The target was an outer membrane protein beta-barrel domain-containing protein from Flavobacteriales.

Target sequence: MKTKYIFALIMMTFLSGISQAQLTVHKMVHVGYVYQNQSFAELGGRLLFLNNDDVIYRLGVAGMMGNANGKFAVMPKVQGDILLNFQRNVDLYHSFYFLAGAEATTKYIAPKAGVTLFGLLDLTGGYAFPIDNEGINGKKLKGLNINFTLNLPIVLIHDLLN

Starting binder sequence: NPPPSPEEMYKKVLAIGLLFLIIPFAPIAKAADDDDDDDEEDKEAKKIIKSVIKFLIKLLKKLL

Predicted structure:
Amino acid sequence: MKTKYIFALIMMTFLSGISQAQLTVHKMVHVGYVYQNQSFAELGGRLLFLNNDDVIYRLGVAGMMGNANGKFAVMPKVQGDILLNFQRNVDLYHSFYFLAGAEATTKYIAPKAGVTLFGLLDLTGGYAFPIDNEGINGKKLKGLNINFTLNLPIVLIHDLLN
Amino acid sequence: NPPPSPEEMYKKVLAIGLLFLIIPFAPIAKAADDDDDDDEEDKEAKKIIKSVIKFLIKLLKKLL
Repeated sequence: MKTKYIFALIMMTFLSGISQAQLTVHKMVHVGYVYQNQSFAELGGRLLFLNNDDVIYRLGVAGMMGNANGKFAVMPKVQGDILLNFQRNVDLYHSFYFLAGAEATTKYIAPKAGVTLFGLLDLTGGYAFPIDNEGINGKKLKGLNINFTLNLPIVLIHDLLN
Repeated sequence: NPPPSPEEMYKKVLAIGLLFLIIPFAPIAKAADDDDDDDEEDKEAKKIIKSVIKFLIKLLKKLL
């Protein structure tokens, strides 16, 4: 009961911040490699919300796929993060963003931090806290979390293939 | 020395990302082929990862 109210409060605070900003929305697909006790492939999509030149908000959904204990497995992921421009007065192609956020699956929740190169390549490290005692195929997912992700704007994919 | 053009930097970053993803994705897809689980969800995920590898290779070829 109290956990539900805490979650609702966090979500309401986040939504209030978004609604008070003028936002430009960009759509991206992403493909990534995730290390979480083993190797996973990740495929999903993200929405980027630009408030100003200094802060970008991201929300995403994905599927993680890999072999755990000799059996192929799939799990859904949701993730949210903030990109902070740490070099002012530089365009996107010359900017590195600091990344802070979290990801959650049916098996773990992991706060994470890292960097992104030009909004295209993410490298993050984090720590996963298990929310499921069984884990995936009998393998508990906890501890060091590493993501290496390529983000592809949908417009860019269309231009490259056509 | 002028800074690298946006298109030049973008192509380099994209190519590096594609290479680094293709390398670990191939073993994951191979391990999926060795799995004898006939779960319908697993079958679709195996098809998706193979299609993703083909897509990444296609993009890499367009950059070269």

All structures and binding effects described here were predicted by a model, and none should be taken as an experimental result.

## Design 1

With I28→N + A31→Q in the binder's first helix, the predicted effect was negative, and the starting design was retained. I28 had rested on the target's strand residues S39, F40 and A41, while A31 had touched target N67 and made a backbone hydrogen bond to it. The variant could not be placed reliably. Asparagine may have been a poor substitute for isoleucine's nonpolar surface, though the changes were not tested separately.

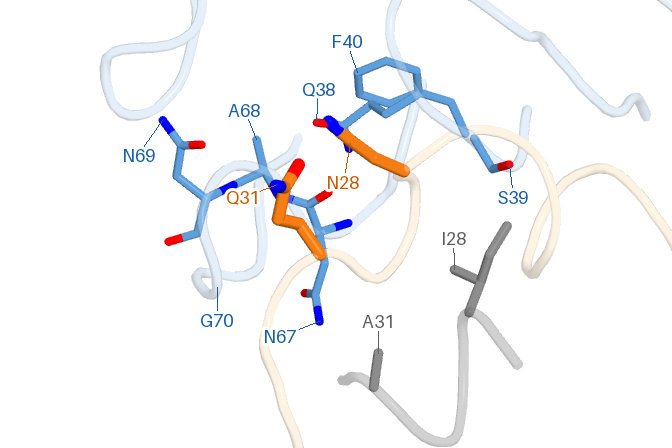
I28→N + A31→Q on the earlier pose near target S39, F40 and N67, with old side chains gray, new ones orange and target residues blue. These views use one predicted model apiece and draw its polar contacts as dashes; the text goes by what most predictions agree on, which may be fewer bonds.

## Design 2

L14→I + A45→G + V52→T was expected to be a stronger binder and became the best design so far. In the first helix, position 14 traded target L150 for L120 and L152. In the second, G45 and T52 only grazed the target, but binder I48 and I49 both gained contact with target M65, and I49 also reached F72. Removing a methyl group at 45 may have let this helix settle differently, but no single change could be credited.

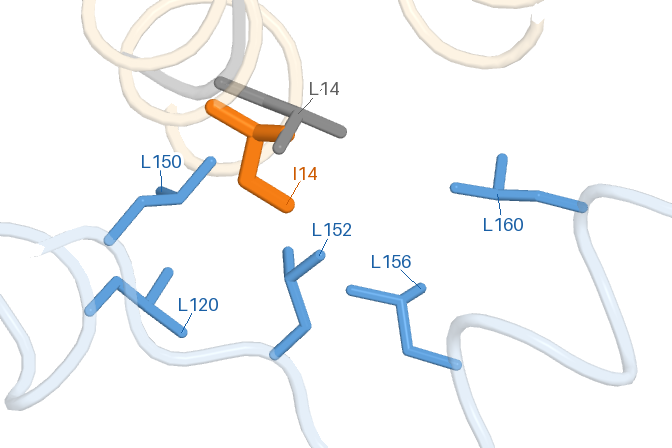
L14→I near target L120, L150 and L152.

## Design 3

P4→K + L59→K was predicted to be strongly deleterious and was dropped. P4, near the binder's N-terminus, had no lasting target contact, whereas L59 in the second helix had leaned on the target's helical L160 and L161. No dependable pose emerged. A charged lysine against two leucines was the likelier problem.

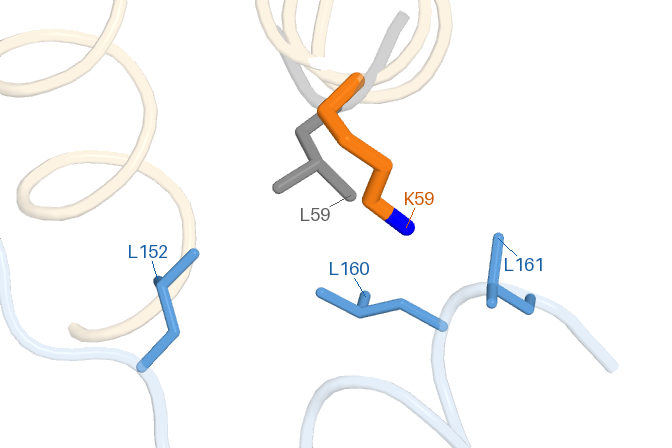
L59→K near target L152, L160 and L161.

## Design 4

On its own, P4→K was predicted to be neutral and was not kept. Neither side chain engaged the target steadily, and a salt bridge between binder D37 and target K71 disappeared without evident cost. This pointed to L59→K as the damaging change in design 3.

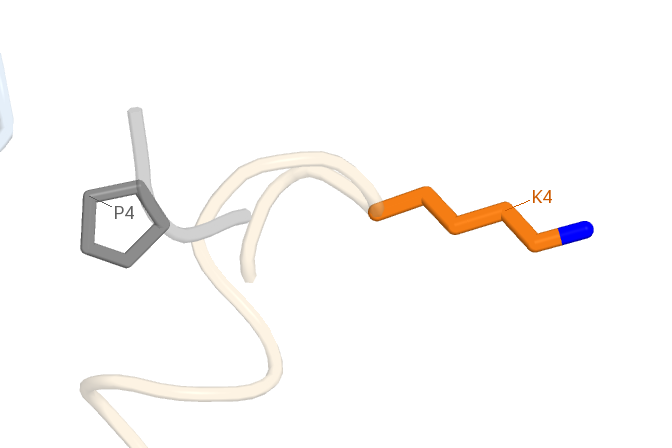
P4→K, with the old binder laid onto the new pose and no target residue close enough to draw.

## Design 5

The predicted effect of F25→V + I28→A + G45→M was strongly negative, and all three were discarded. Binder F25 had covered target V31, G32, Y33 and A41, with I28 continuing the contact over S39 to A41. The model found no convincing arrangement for the variant. Shrinking both probably stripped away much of this packing, while methionine at 45 may have crowded target M65 and F72.

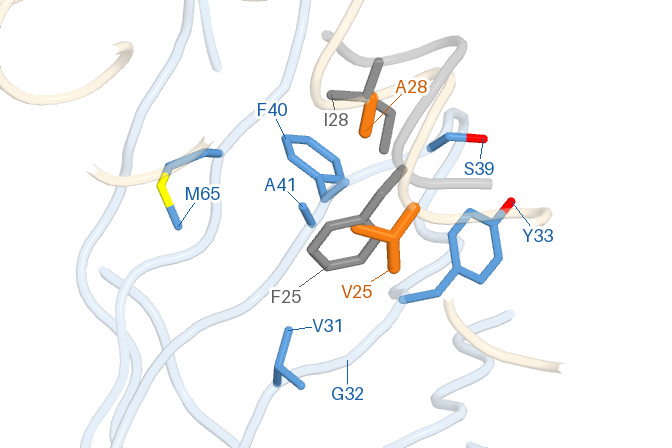
F25→V and I28→A near target V31, G32, Y33, S39, F40 and A41.

## Design 6

L21→I + L63→P was expected to be a much weaker binder than the best design so far. Binder L21 had bridged target V31, G32, Y33, F148 and L150, and L63 had touched L160. The variant's position on the target was uncertain. Isoleucine branches closer to the backbone than leucine and may have fitted poorly, while proline could have disturbed the end of the second helix.

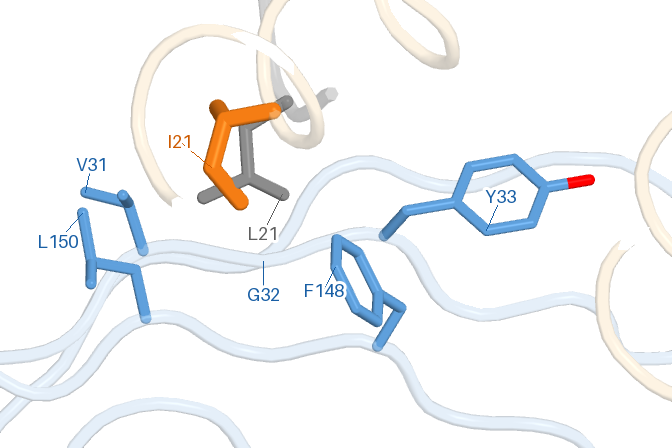
L21→I among target V31, G32, Y33, F148 and L150.

## Design 7

Three changes in the second helix, E41→N + K46→W + L63→I, were predicted to be deleterious and were set aside. Binder E41 had only brushed target V74, K46 had lain against F72, and L63 against L160. No reliable complex was obtained. Tryptophan might have been too bulky beside F72, but the contacts did not identify a cause.

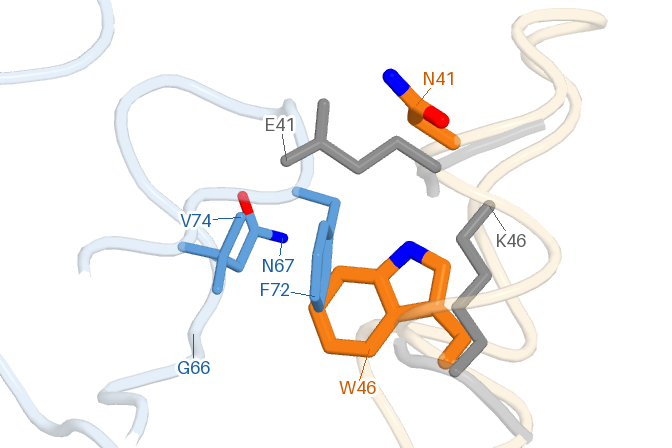
K46→W and E41→N near target N67, F72 and V74.

## Design 8

For K58→L, the predicted effect was negligible, so lysine stayed. Both residues touched target L161 from the binder's second helix. Lysine has a long hydrocarbon stretch below its charged tip, which may already have supplied what this contact needed.

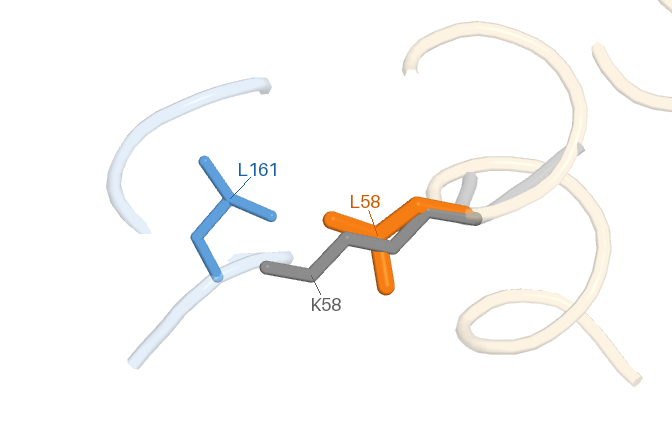
K58→L beside target L161.

## Design 9

Y10→R + K46→R was predicted to be neutral and was not adopted. Binder position 10 kept target L120 and exchanged F118 for Y93, while position 46 loosened its contact with F72. Binder F55 also lost touch with target I157. Arginine's long chain and flat tip can lie against nonpolar groups, which perhaps explained the tolerance.

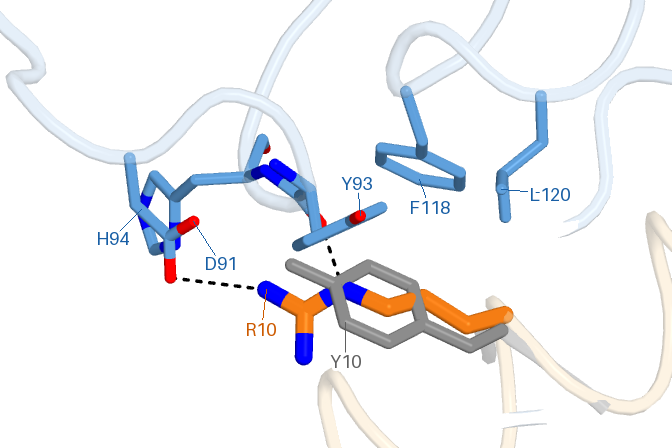
Y10→R near target Y93, F118 and L120.

## Design 10

L18→R + E41→P had a strongly negative predicted effect and went no further. Binder L18 had sat against target L150, whereas E41 had scarcely reached V74. The variant had no trustworthy pose. Either change could have been responsible: arginine brought charge to a nonpolar contact, and proline removed a backbone hydrogen-bond donor in the second helix.

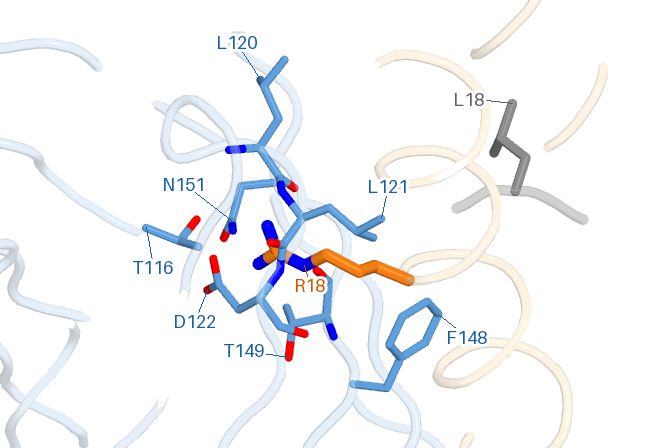
L18→R on the earlier pose, near target L120, L121 and F148.

## Design 11

E41→A was expected to bind about as well as the best design so far, which remained design 2. Alanine gave up the faint contact with target V74. The binder's glutamate therefore seemed dispensable, suggesting that the loss in design 10 came from proline, from L18→R or from both.

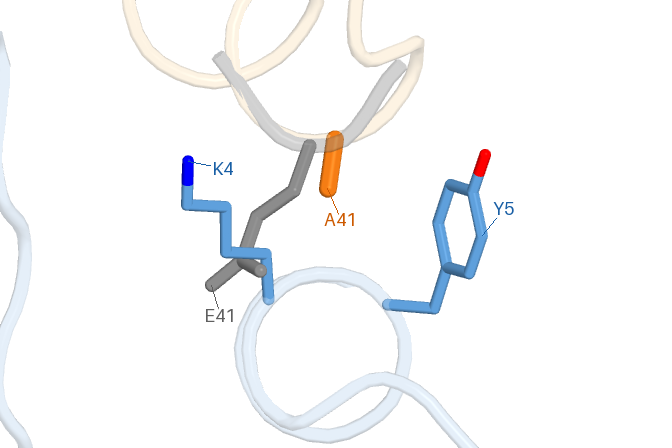
E41→A near target K4 and Y5, with the old binder laid onto the new pose.

## Design 12

F25→Y + E41→I + L63→V was predicted to be beneficial, and all three changes were carried forward. Binder Y25 kept contact with target V31, G32 and A41, lost Y33, and added hydrogen bonds to the backbone of target G32 and E42. Binder I41 still only skimmed V74, V63 stayed on L160, and K62 gained contact with L161.

Tyrosine offered the most plausible explanation, since it preserves an aromatic ring while adding a hydroxyl that can pair with backbone atoms. It was not tested alone, however.

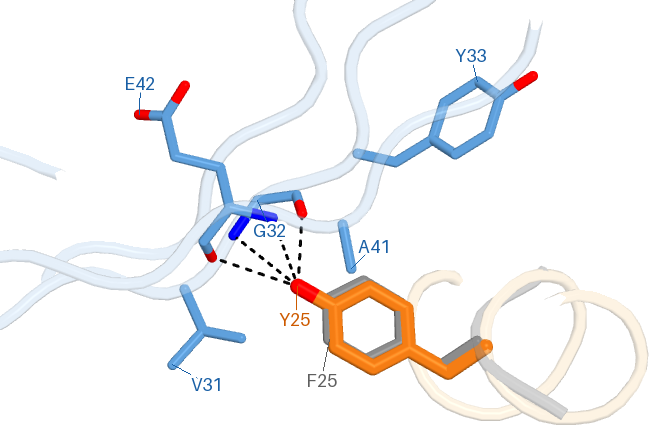
F25→Y beside target V31, G32, Y33, A41 and E42.

## Design 13

The single change L18→Y was expected to give a much weaker binder, so leucine was retained. The binder's contact with target L150 gave way to an uncertain pose. Together with design 10, this suggested that position 18 suited a compact, nonpolar side chain better than a longer one with a polar tip.

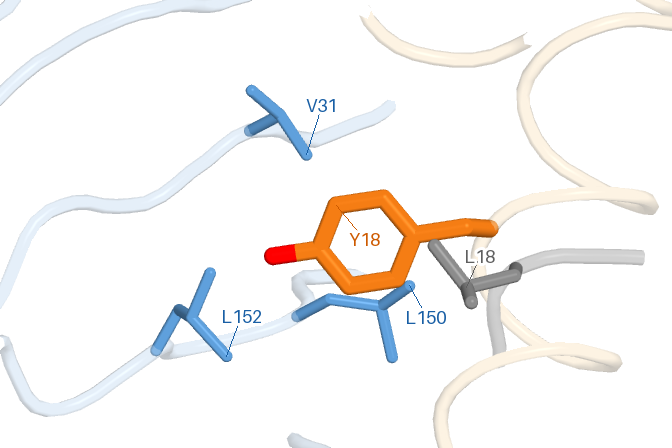
L18→Y near target V31, L150 and L152.

## Design 14

A31→E made little predicted difference and was not kept here. Glutamate touched target N67 as alanine had, and binder I28 gained a backbone hydrogen bond to N67. Position 31 apparently had room for a longer polar residue, which made I28→N the stronger suspect in design 1.

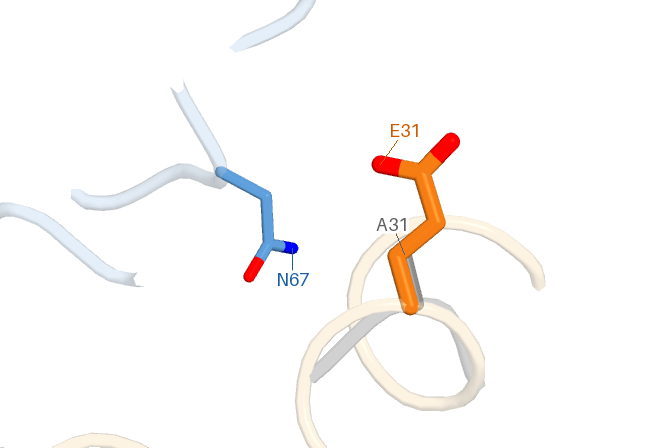
A31→E beside target N67.

## Design 15

Y25→L + I49→A + K58→F was predicted to be highly deleterious, leaving design 12 as the best design so far. Binder L25 touched target Y33 and A41 but lacked tyrosine's hydrogen bonds. A49 no longer reached target A41, M65 or F72, while F58 stayed on L161. Binder I48 and K62 also lost their contacts, although M9 gained target Y93.

Smaller residues at 25 and 49 probably weakened the hold of both helices around target A41. Position 58 seemed less likely to be responsible, having already accepted leucine.

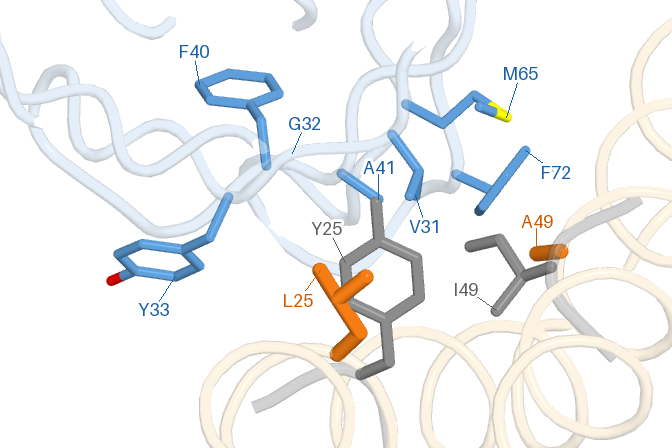
Y25→L and I49→A near target G32, Y33, A41, M65 and F72.

## Design 16

With F20→E + A31→L + T52→F, the predicted effect was strongly negative, and none was kept. Binder F20 had packed against target F148, A31 against N67, and T52 lightly against V31 and L43. The model could not settle on a pose. Glutamate replaced an aromatic contact with a charge, and phenylalanine may have overfilled position 52, but their contributions could not be separated.

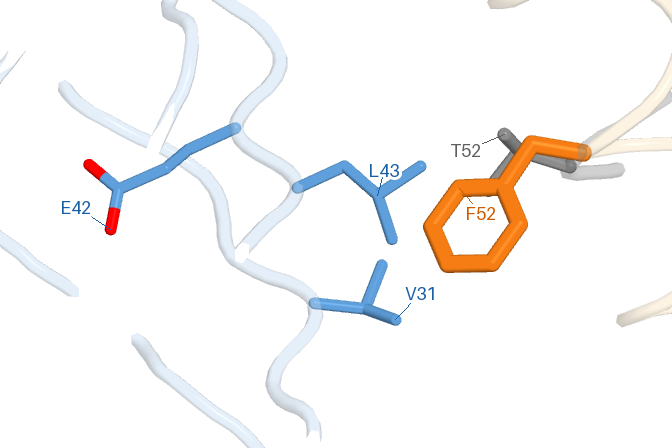
T52→F on the earlier pose, near target V31, E42 and L43.

## Design 17

D42→L was expected to be a stronger binder and became the best design so far. Aspartate in the binder's second helix had touched only target F72, whereas leucine extended across F72, A73 and V74. This change stood alone, so the predicted gain belonged to it. Covering nonpolar side chains with leucine presumably cost less than holding a carboxylate, which prefers water, against them.

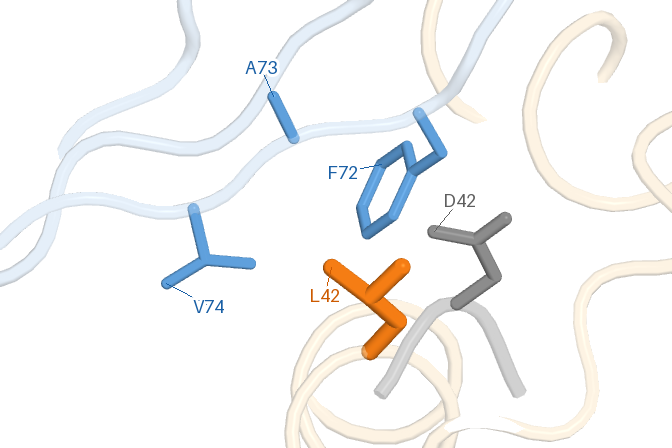
D42→L against target F72, A73 and V74.

## Design 18

The predicted effect of P6→M + A31→E was positive, and both changes were kept. Binder P6 had touched target Y93 in the starting design but no longer made steady contact. The longer, flexible methionine reached both Y93 and F118, while E31 maintained contact with N67. Since A31→E had been neutral in design 14, methionine's packing against the two aromatic rings probably supplied the gain.

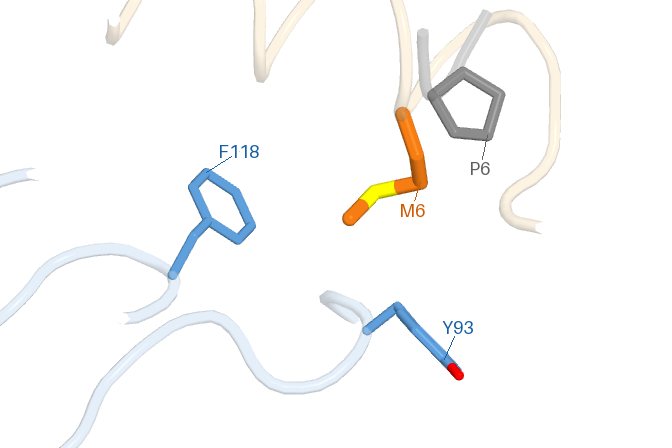
P6→M beside target Y93 and F118.

## What the predictions favored

Design 18 was the best overall, with a confidently modelled interface, and was expected to be a much stronger binder than the start. It carried P6→M + L14→I + F25→Y + A31→E + E41→I + D42→L + A45→G + V52→T + L63→V.

Final binder sequence: NPPPSMEEMYKKVIAIGLLFLIIPYAPIAKEADDDDDDDEILKEGKKIIKSTIKFLIKLLKKVL

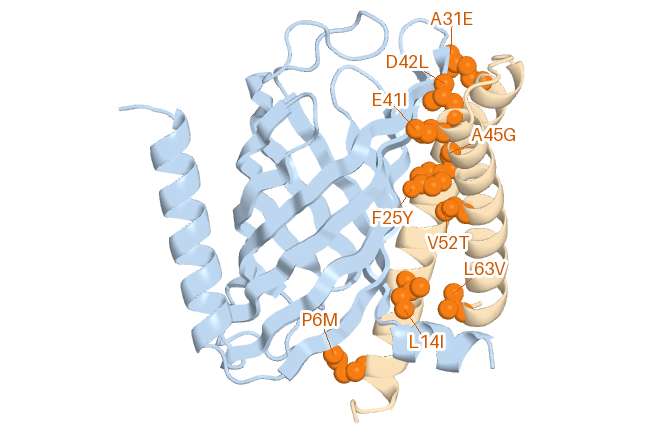
The final complex, with the target pale blue, the binder pale orange and side chains that differ from the start as orange spheres.

The predictions favored a largely nonpolar face spanning both binder helices. On the first, M6, M9, Y10 and V13 covered the target region around F118, while I14, L18, F20 and L21 met target F148, L150 and L152. Binder L21, Y25 and I28 lay across the target strands containing G32 and A41, where the favored residue at 25 combined an aromatic ring with hydrogen bonds to the target backbone.

On the second helix, the predictions favored medium-sized aliphatic residues: L42 over target F72 to V74, I49 against A41, M65 and F72, and L59 against L160 and L161. Small residues accompanied these at 45 and 52. Binder positions 4, 10, 31, 41 and 58 tolerated some change in charge.

The clearest substitutions to avoid, according to the predictions, were tyrosine at binder position 18 and lysine at 59. Evidence from combined changes also argued, less firmly, against shrinking 25, 28 or 49, altering L21, adding charge at 18 or 20, putting bulky residues at 45, 46 or 52, and introducing proline into the second helix.